Q: The target is a nucleotide-binding universal stress protein of the UspA family, from Pseudomonadaceae.

Target sequence: MLNHLLLPIDLQHPSSWETALPTAISLARQNHARLTLLSVTPNFGTTLVAGYFPKDFAEETRKALHDRLQVFVENHLPADLQSDFLVADGKVWEAILGSADKLGVDLIIMASHKRPKLERMLLGTNAMRVVQQAPQSVMIVRTPR

Starting binder: DEEDFLIRLAYLVRMLQELEEAIEEAKGEERRKLEKAYAPIKKRFKELMREFFEERAREAAEQ

Folding the sequences together gives this model.
């Protein structure tokens, strides 16, 4: 039933994975499933500040995130777990949906975490957008406050 | 280190993009509140980009 799990990770916000990652690891082990971690970089060409970026900035940023996610996987995932990671571009919820589709993911696992006060002014969360639009099953892991 | 800095900048860009989209969809007082939040974040981003370019220039001069 479950063969491939996807867990989006925001390395800048530990609340995005502190509770969700142990849950994902446990489910992957119980089901002998692959666990893929996903981090998302923004599309630097689609913001009002796009003119500030040197031409290789996006590639440098992707490489930096890739390297940090690689170290994260090495340090936080059991060596005997079938695991992978990737970095995608764009809006977070769109990248999650696109990656889940391309990888043939059975379950998307996401933390339900509160961001800083500013983000309460933004309508909708990436998790809610994914729940509303994903054809895959979605698990929302609650993060204690 | 430079990788941490790049990732922090990417986080700010994502916040700016999310605010830009929310502002585009919002009206009235909600929009004004979002615009008030956007300005200081954009200012912080510009400051970080200036620091980034200054550091790159310094490193190039030290080769």
């Amino acid at each position: 039933m479950l063969n491939h799990l996807l867990l989006p990770i925001d390395l800048q916000h530990p609340s995005s994975w502190e509770t969700a990652l142990p849950t994902a690891i446990s489910l992957a082990r119980q089901n002998h499933a692959r666990l893929t971690l996903l981090s998302v970089t923004p599309n630097f060409g689609t913001t009002l500040v796009a003119g500030y970026f040197p031409k290789d900035f996006a590639e440098e940023t992707r490489k930096a995130l890739h390297d940090r996610l690689q170290v994260f996987v090495e340090n936080h995932l059991p060596a005997d777990l079938q695991s992978d990671f990737l970095v995608a571009d764009g809006k977070v919820w769109e990248a999650i949906l696109g990656s889940a589709d391309k990888l043939g993911v059975d379950l998307i696992i996401m933390a339900s975490h509160k961001r800083p006060k500013l983000e309460r002014m933004l309508l909708g969360t990436n998790a809610m957008r994914v729940v509303q639009q994903a054809p895959q099953s979605v698990m929302i892991v609650r993060t204690p406050r | 280190d430079e990788e941490d800095f790049l990732i922090r900048l990417a986080y700010l860009v994502r916040m700016l993009q999310e605010l830009e989209e929310a502002i585009e969809e919002a009206k009235g007082e909600e929009r004004r509140k979002l615009e008030k939040a956007y300005a200081p974040i954009k200012k912080r981003f510009k400051e970080l980009m200036r620091e980034f370019f200054e550091e790159r220039a310094r490193e190039a001069a030290e080769q």

A: All structures and effects on binding here are a model's predictions, presumably reasonable guesses, and none is measured.

Q: The binder's Ile7 touches target Gln12, Ala64, Leu65 and Arg68; Tyr11 hydrogen-bonds to target His13 and Glu119, and Gln17 to Asn43 and Thr46; Met49 meets target Tyr52 and Phe53. Will Ile7→Tyr, Tyr11→Gln, Gln17→Phe and Met49→Lys strengthen predicted binding?

A: No, predicted binding is far weaker. The binder cannot be placed reliably, so contacts offer no explanation.

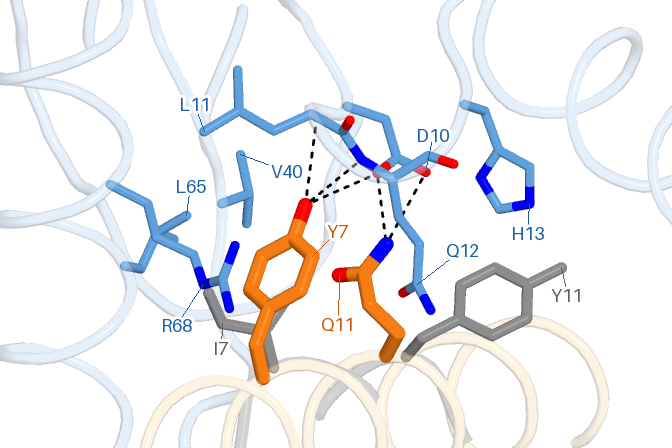
Ile7→Tyr and Tyr11→Gln near Gln12, His13 and Arg68, with old side chains gray, new ones orange and target residues blue. The close-ups each come from a single predicted structure, whose polar contacts are dashed; the description keeps to bonds found in a majority of the models.

Q: Do Leu6→Gln, Val13→Phe, Lys33→Ala and Phe45→Ala leave modelled binding unchanged? Leu6 lies against target Phe57, Glu60, Thr61 and Ala64, Val13 against Pro42, Phe44 and Phe53, and Phe45 against Val49, Tyr52 and Phe53. Lys33 has no lasting partner.

A: No, predicted binding drops. Gln6 adds hydrogen bonds, but Phe13 leaves target Pro42 and Phe44, and Ala45 loses its partners. Lost hydrophobic packing may be responsible.

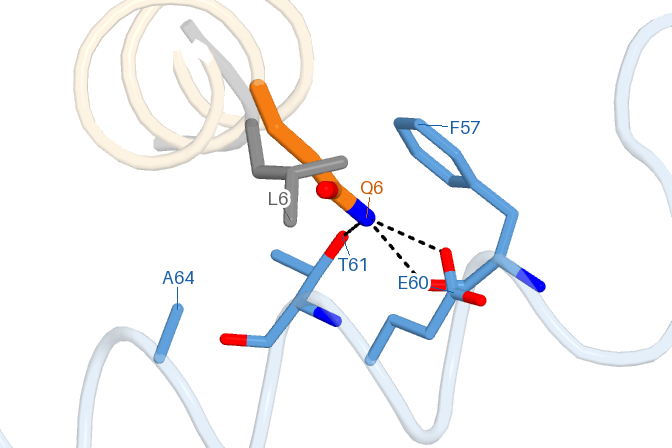
Leu6→Gln beside target Phe57, Glu60 and Thr61.

Q: Arg8 grazes target Gln12. If the binder carries Arg8→Ile, does computed binding strengthen?

A: No, it is expected to stay about the same. Isoleucine is equally peripheral.

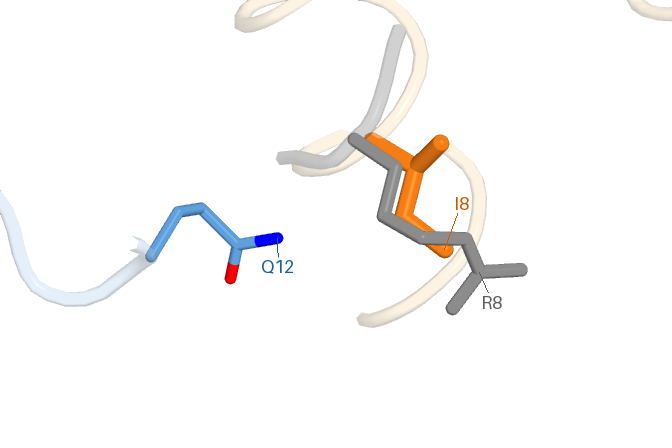
Arg8→Ile beside target Gln12.

Q: Up, down or flat after Glu3→Ala, Leu6→Gln, Arg14→Leu and Ala22→Leu? Glu3 pairs with target Arg68 near the like-charged Asp67, and Leu6 covers Phe57. Arg14 pairs with target Asp10, bonds to Val40's backbone and touches Val92. Ala22 skims target Leu122.

A: Up, by prediction, making this the best design so far. Leu14 nestles against target Val40, Pro42 and Val92, Gln6 hydrogen-bonds to Glu60, and Ala3 and Leu22 make only glancing contact. A better hydrophobic fit and less repulsion may outweigh the lost salt bridges, though no mutation is isolated.

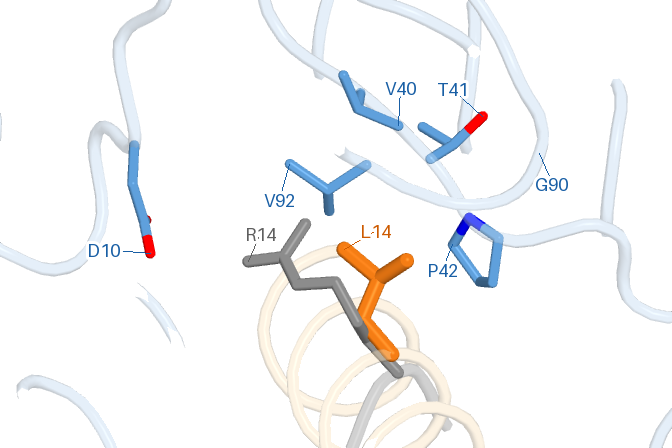
Arg14→Leu among target Asp10, Val40, Pro42 and Val92.

Q: Is a variant with Val13→Met, Met15→Trp, Gln17→Asn and Met49→Asp predicted to bind more tightly than that design? Val13 and Gln17 meet the target's Pro42–Thr47 stretch, Met15 its Glu119 and Leu122, and Met49 its Tyr52 and Phe53.

A: No, less tightly in the model. Met13 keeps its partners and Trp15 adds some, but Asn17 loses the hydrogen bonds and Asp49 leaves target Phe53. A charge probably suits that aromatic patch poorly.

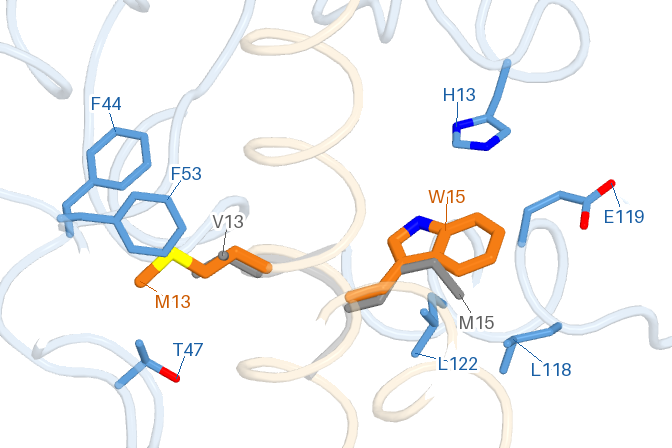
Val13→Met and Met15→Trp with target Phe44, Phe53 and Leu122.

Q: Ile7 rests on target Gln12, Ala64, Leu65 and Arg68. Will Ile7→Leu tighten the modelled hold?

A: No, the predicted hold is similar. Leucine keeps all but Gln12, so either shape seems to fit.

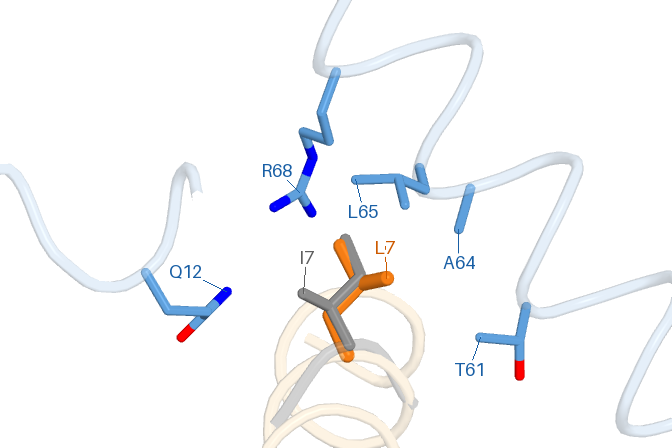
Ile7→Leu against target Ala64, Leu65 and Arg68.

Q: Gln6 and Leu9 touch target Phe57, Gln17 bonds to Asn43 and Thr46, and Leu19 covers Leu118 and Leu122. Do Gln6→Pro, Leu9→Val, Gln17→His and Leu19→Ala leave predicted binding unchanged?

A: No, computed binding falls. Pro6 and Val9 still reach target Phe57, and His17 keeps the Thr46 bond, but Ala19 largely uncovers the leucines. That loss, or proline straining the first helix, could explain it.

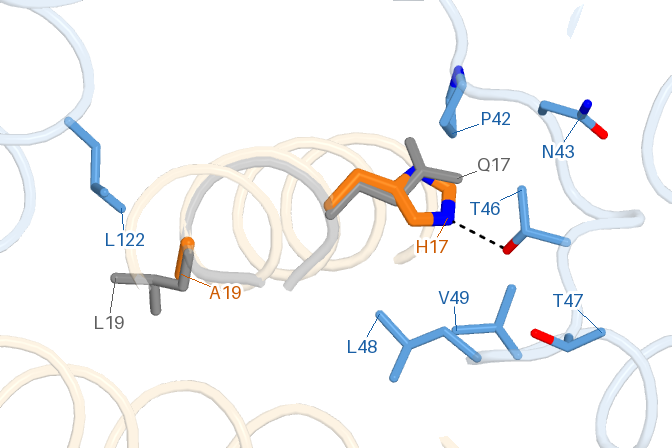
Gln17→His and Leu19→Ala with target Thr46, Leu48 and Leu122.

Q: With Arg8→Gln, Gln17→Glu, Ala37→Ile and Lys42→Leu, is binding expected to strengthen? Besides Gln17's hydrogen bonds, there are only light touches: Arg8 on target Gln12, Ala37 on Leu118, and Lys42 on Leu48 and Val49.

A: No, predicted binding stays about level. Gln8 and Leu42 have no regular partners, Glu17 loses the bonds, and Ile37 settles onto target Leu118. Either the changes offset each other or those bonds matter little.

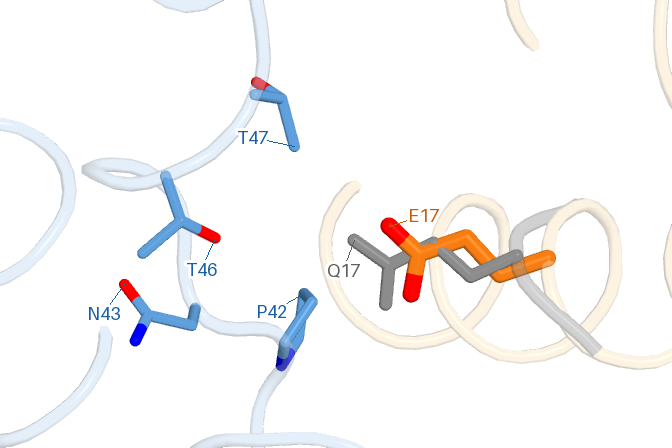
Gln17→Glu near target Asn43, Thr46 and Thr47.

Q: Glu18 touches target Leu122 and hydrogen-bonds to Asn126. Up, down or flat after Glu18→Tyr?

A: Down, the model predicts, although tyrosine adds contacts with target Thr125 and Arg129. The Asn126 bond disappears, and a small acidic group may suit this polar, positively charged spot better.

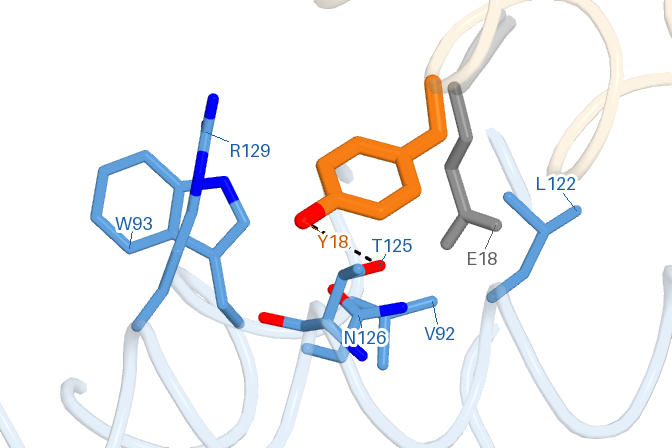
Glu18→Tyr near target Thr125, Asn126 and Arg129.

Q: Is a variant with Leu9→Gly, Tyr11→His, Leu14→Ile and Gln17→Phe expected to bind more tightly than the best design so far? Leu9 touches target Phe57, Tyr11 lies on the target's Asp10 and His13, Leu14 on its Val92 patch, and Gln17 on its Asn43 loop.

A: No, about as tightly by prediction. Gly9 loses contact, His11 hydrogen-bonds to target Asp10 and His13, Ile14 holds Pro42 and Val92, and Phe17 meets Pro42 and Val49. Gains may balance losses.

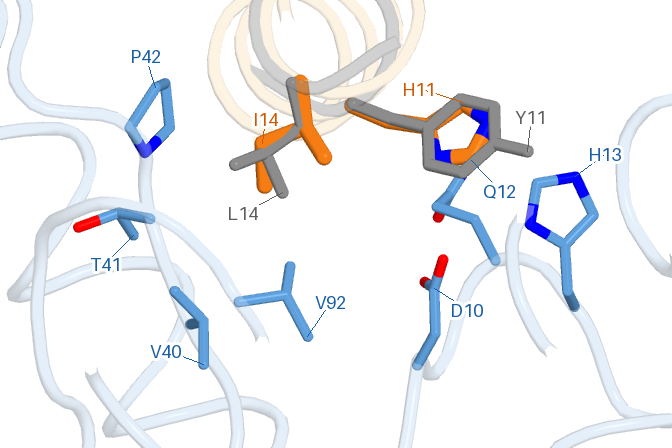
Leu14→Ile and Tyr11→His with target Asp10, His13, Pro42 and Val92.

Q: Leu14 sits against target Val40, Pro42 and Val92. Is Leu14→Asn predicted to let the binder engage the target more strongly?

A: No, modelled binding weakens. Asparagine bonds to target Val40's backbone but loses Val92, suggesting that hydrophobic bulk is worth more here than a hydrogen bond.

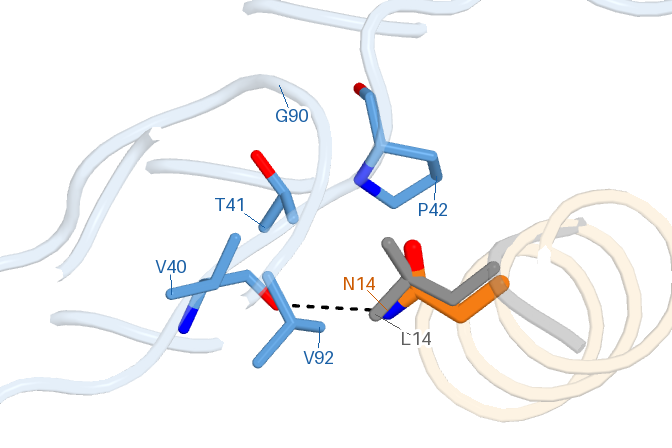
Leu14→Asn among target Val40, Pro42 and Val92.

Q: Met15 leans on target Glu119 and Leu122. Does Met15→Lys leave computed binding unchanged?

A: Yes, the prediction is essentially unchanged. A salt bridge to target Glu119 apparently compensates for the lost packing.

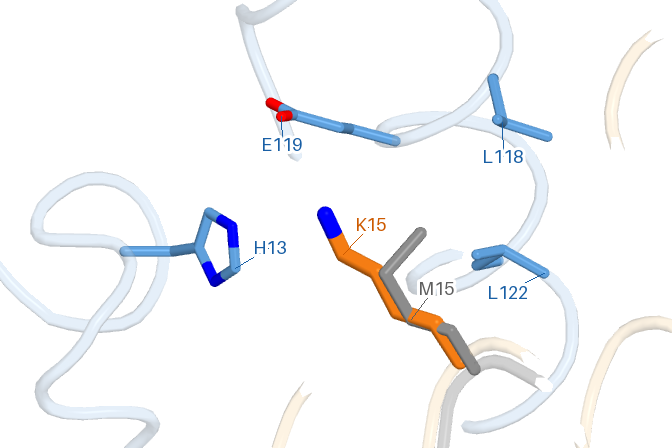
Met15→Lys near target Glu119 and Leu122.

Q: Leu9 contacts target Phe57. If the binder carries Leu9→Met, does predicted binding strengthen?

A: No, expected binding is much the same. Methionine offers the ring a similar nonpolar surface.

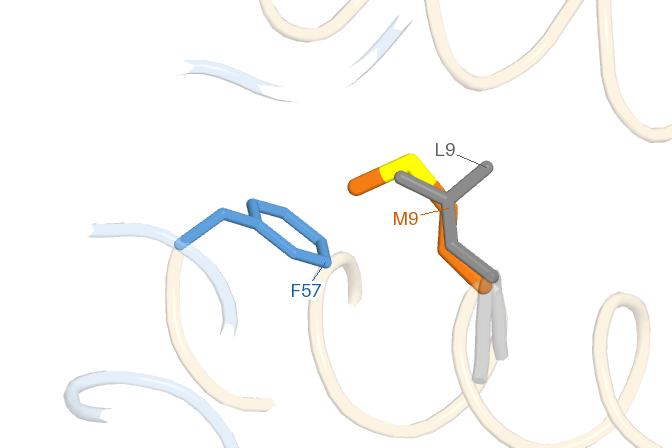
Leu9→Met beside target Phe57.

Q: Up, down or flat after Gln6→Met, Gln17→Arg, Glu21→Leu and Leu22→Val? Gln6 bonds to target Glu60, Gln17 to Asn43 and Thr46, and Glu21 pairs with Lys91 and Arg129. Leu22 brushes the target helix around Leu122.

A: Down, as computed. Met6 and Leu21 pack without those polar links, while Arg17 and Val22 scarcely reach the target. Removing an acid and adding arginine near target Lys91 may be unfavorable.

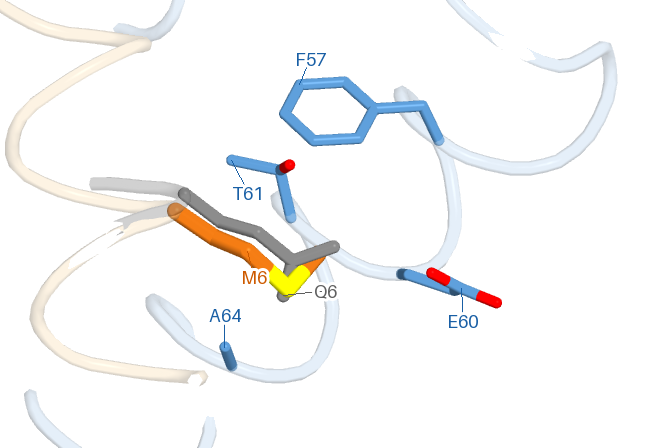
Gln6→Met beside target Phe57, Glu60 and Thr61.

Q: Tyr11 lies on target Asp10 and His13. Is the Tyr11→Phe variant predicted to bind more tightly than the best design so far?

A: No, about equally in the model. The ring now meets target Asp10, Gln12 and Leu65, so the hydroxyl seems dispensable.

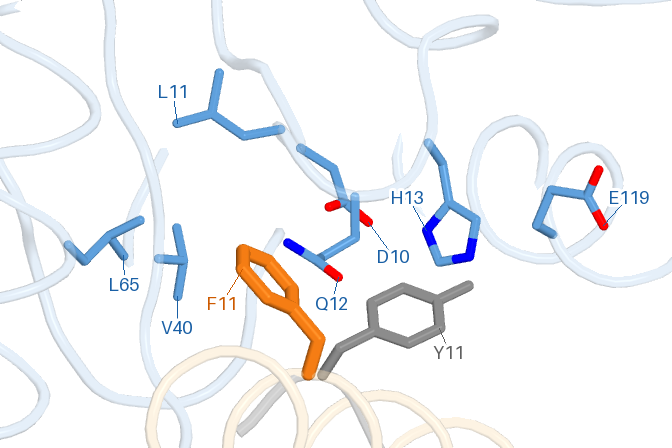
Tyr11→Phe near target Asp10, Gln12 and Leu65.

Q: Ala10 touches target Pro42. Will Ala10→Pro strengthen the modelled interaction?

A: No, it is predicted to weaken. Proline also reaches target Phe44 and Thr61, but lacks a backbone NH and probably distorts the binder's first helix.

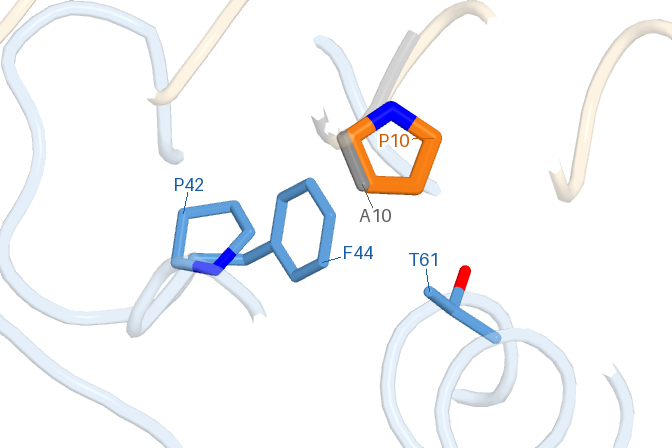
Ala10→Pro among target Pro42, Phe44 and Thr61.

Q: Glu21 forms salt bridges with target Lys91 and Arg129. Does Glu21→Gln leave predicted binding unchanged?

A: Yes, computed binding is about the same. Glutamine hydrogen-bonds to target Lys91, so the charge appears optional.

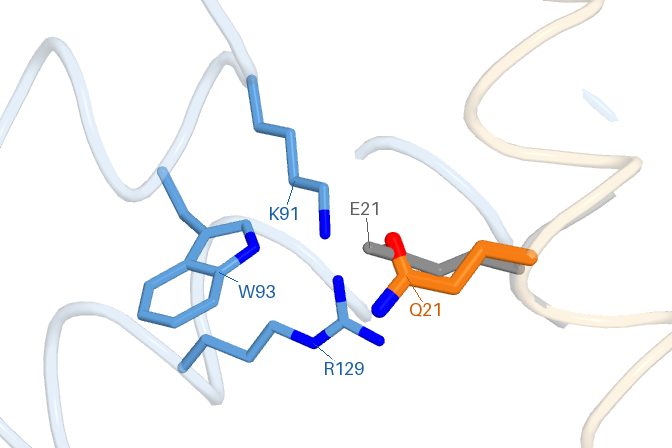
Glu21→Gln near target Lys91 and Arg129.

Q: Phe53, in the binder's second helix, rests on target Pro54. With Phe53→Leu, is binding expected to strengthen?

A: Yes, predicted binding improves, and the mutation is kept. Leucine still touches target Pro54, while binder Leu16 gains Val49 and Gln17 gains Pro42 and a bond to Gly90's backbone. A few other contacts lapse. The smaller side chain may let the binder settle differently, but the contacts leave the cause uncertain.

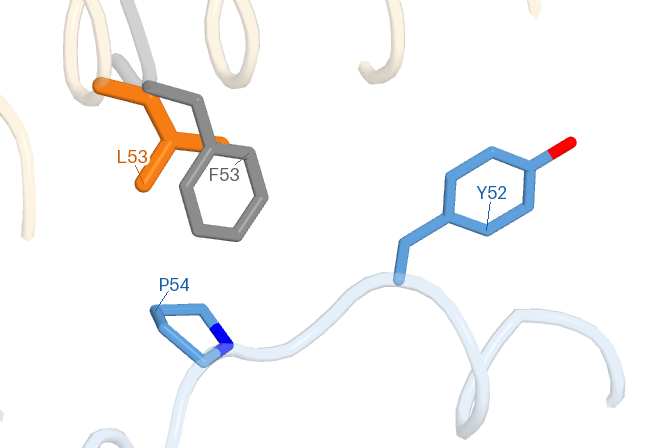
Phe53→Leu near target Tyr52 and Pro54.

Q: Which design is best overall?

A: That one, carrying Glu3→Ala, Leu6→Gln, Arg14→Leu, Ala22→Leu and Phe53→Leu. It is predicted to bind far better than the start, with a confidently modelled interface.

Final binder: DEADFQIRLAYLVLMLQELEELIEEAKGEERRKLEKAYAPIKKRFKELMREFLEERAREAAEQ

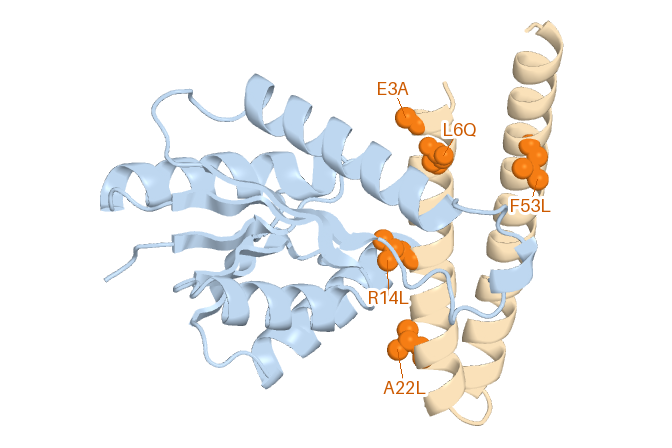
The final complex, with the target pale blue, the binder pale orange and side chains changed from the start as orange spheres.

Q: What does this target want from a binder?

A: The predictions favor an intact first helix with a hydrophobic face: alanine at 10, an aliphatic side chain at 7 against target Leu65, and leucine or perhaps isoleucine at 14 against Pro42 and Val92. On the second helix, they prefer leucine to phenylalanine at 53. Combined mutations suggest keeping binder Val13, Phe45 and Met49 around target Phe53, and Leu19 over target Leu118 and Leu122.

Polar partners line the edges. Binder Glu18 bonds to target Asn126, position 21 takes glutamate or glutamine beside Lys91, and binder Asp1, Asp4 and Arg56 pair with target Arg68 or Glu60. Positions 8, 9, 11 and 15 tolerate some variation.

The predictions disfavor proline at 10, asparagine at 14, tyrosine at 18 and, less certainly, charge at 49 or alanine at 19 and 45. Extra contacts alone do not ensure stronger predicted binding.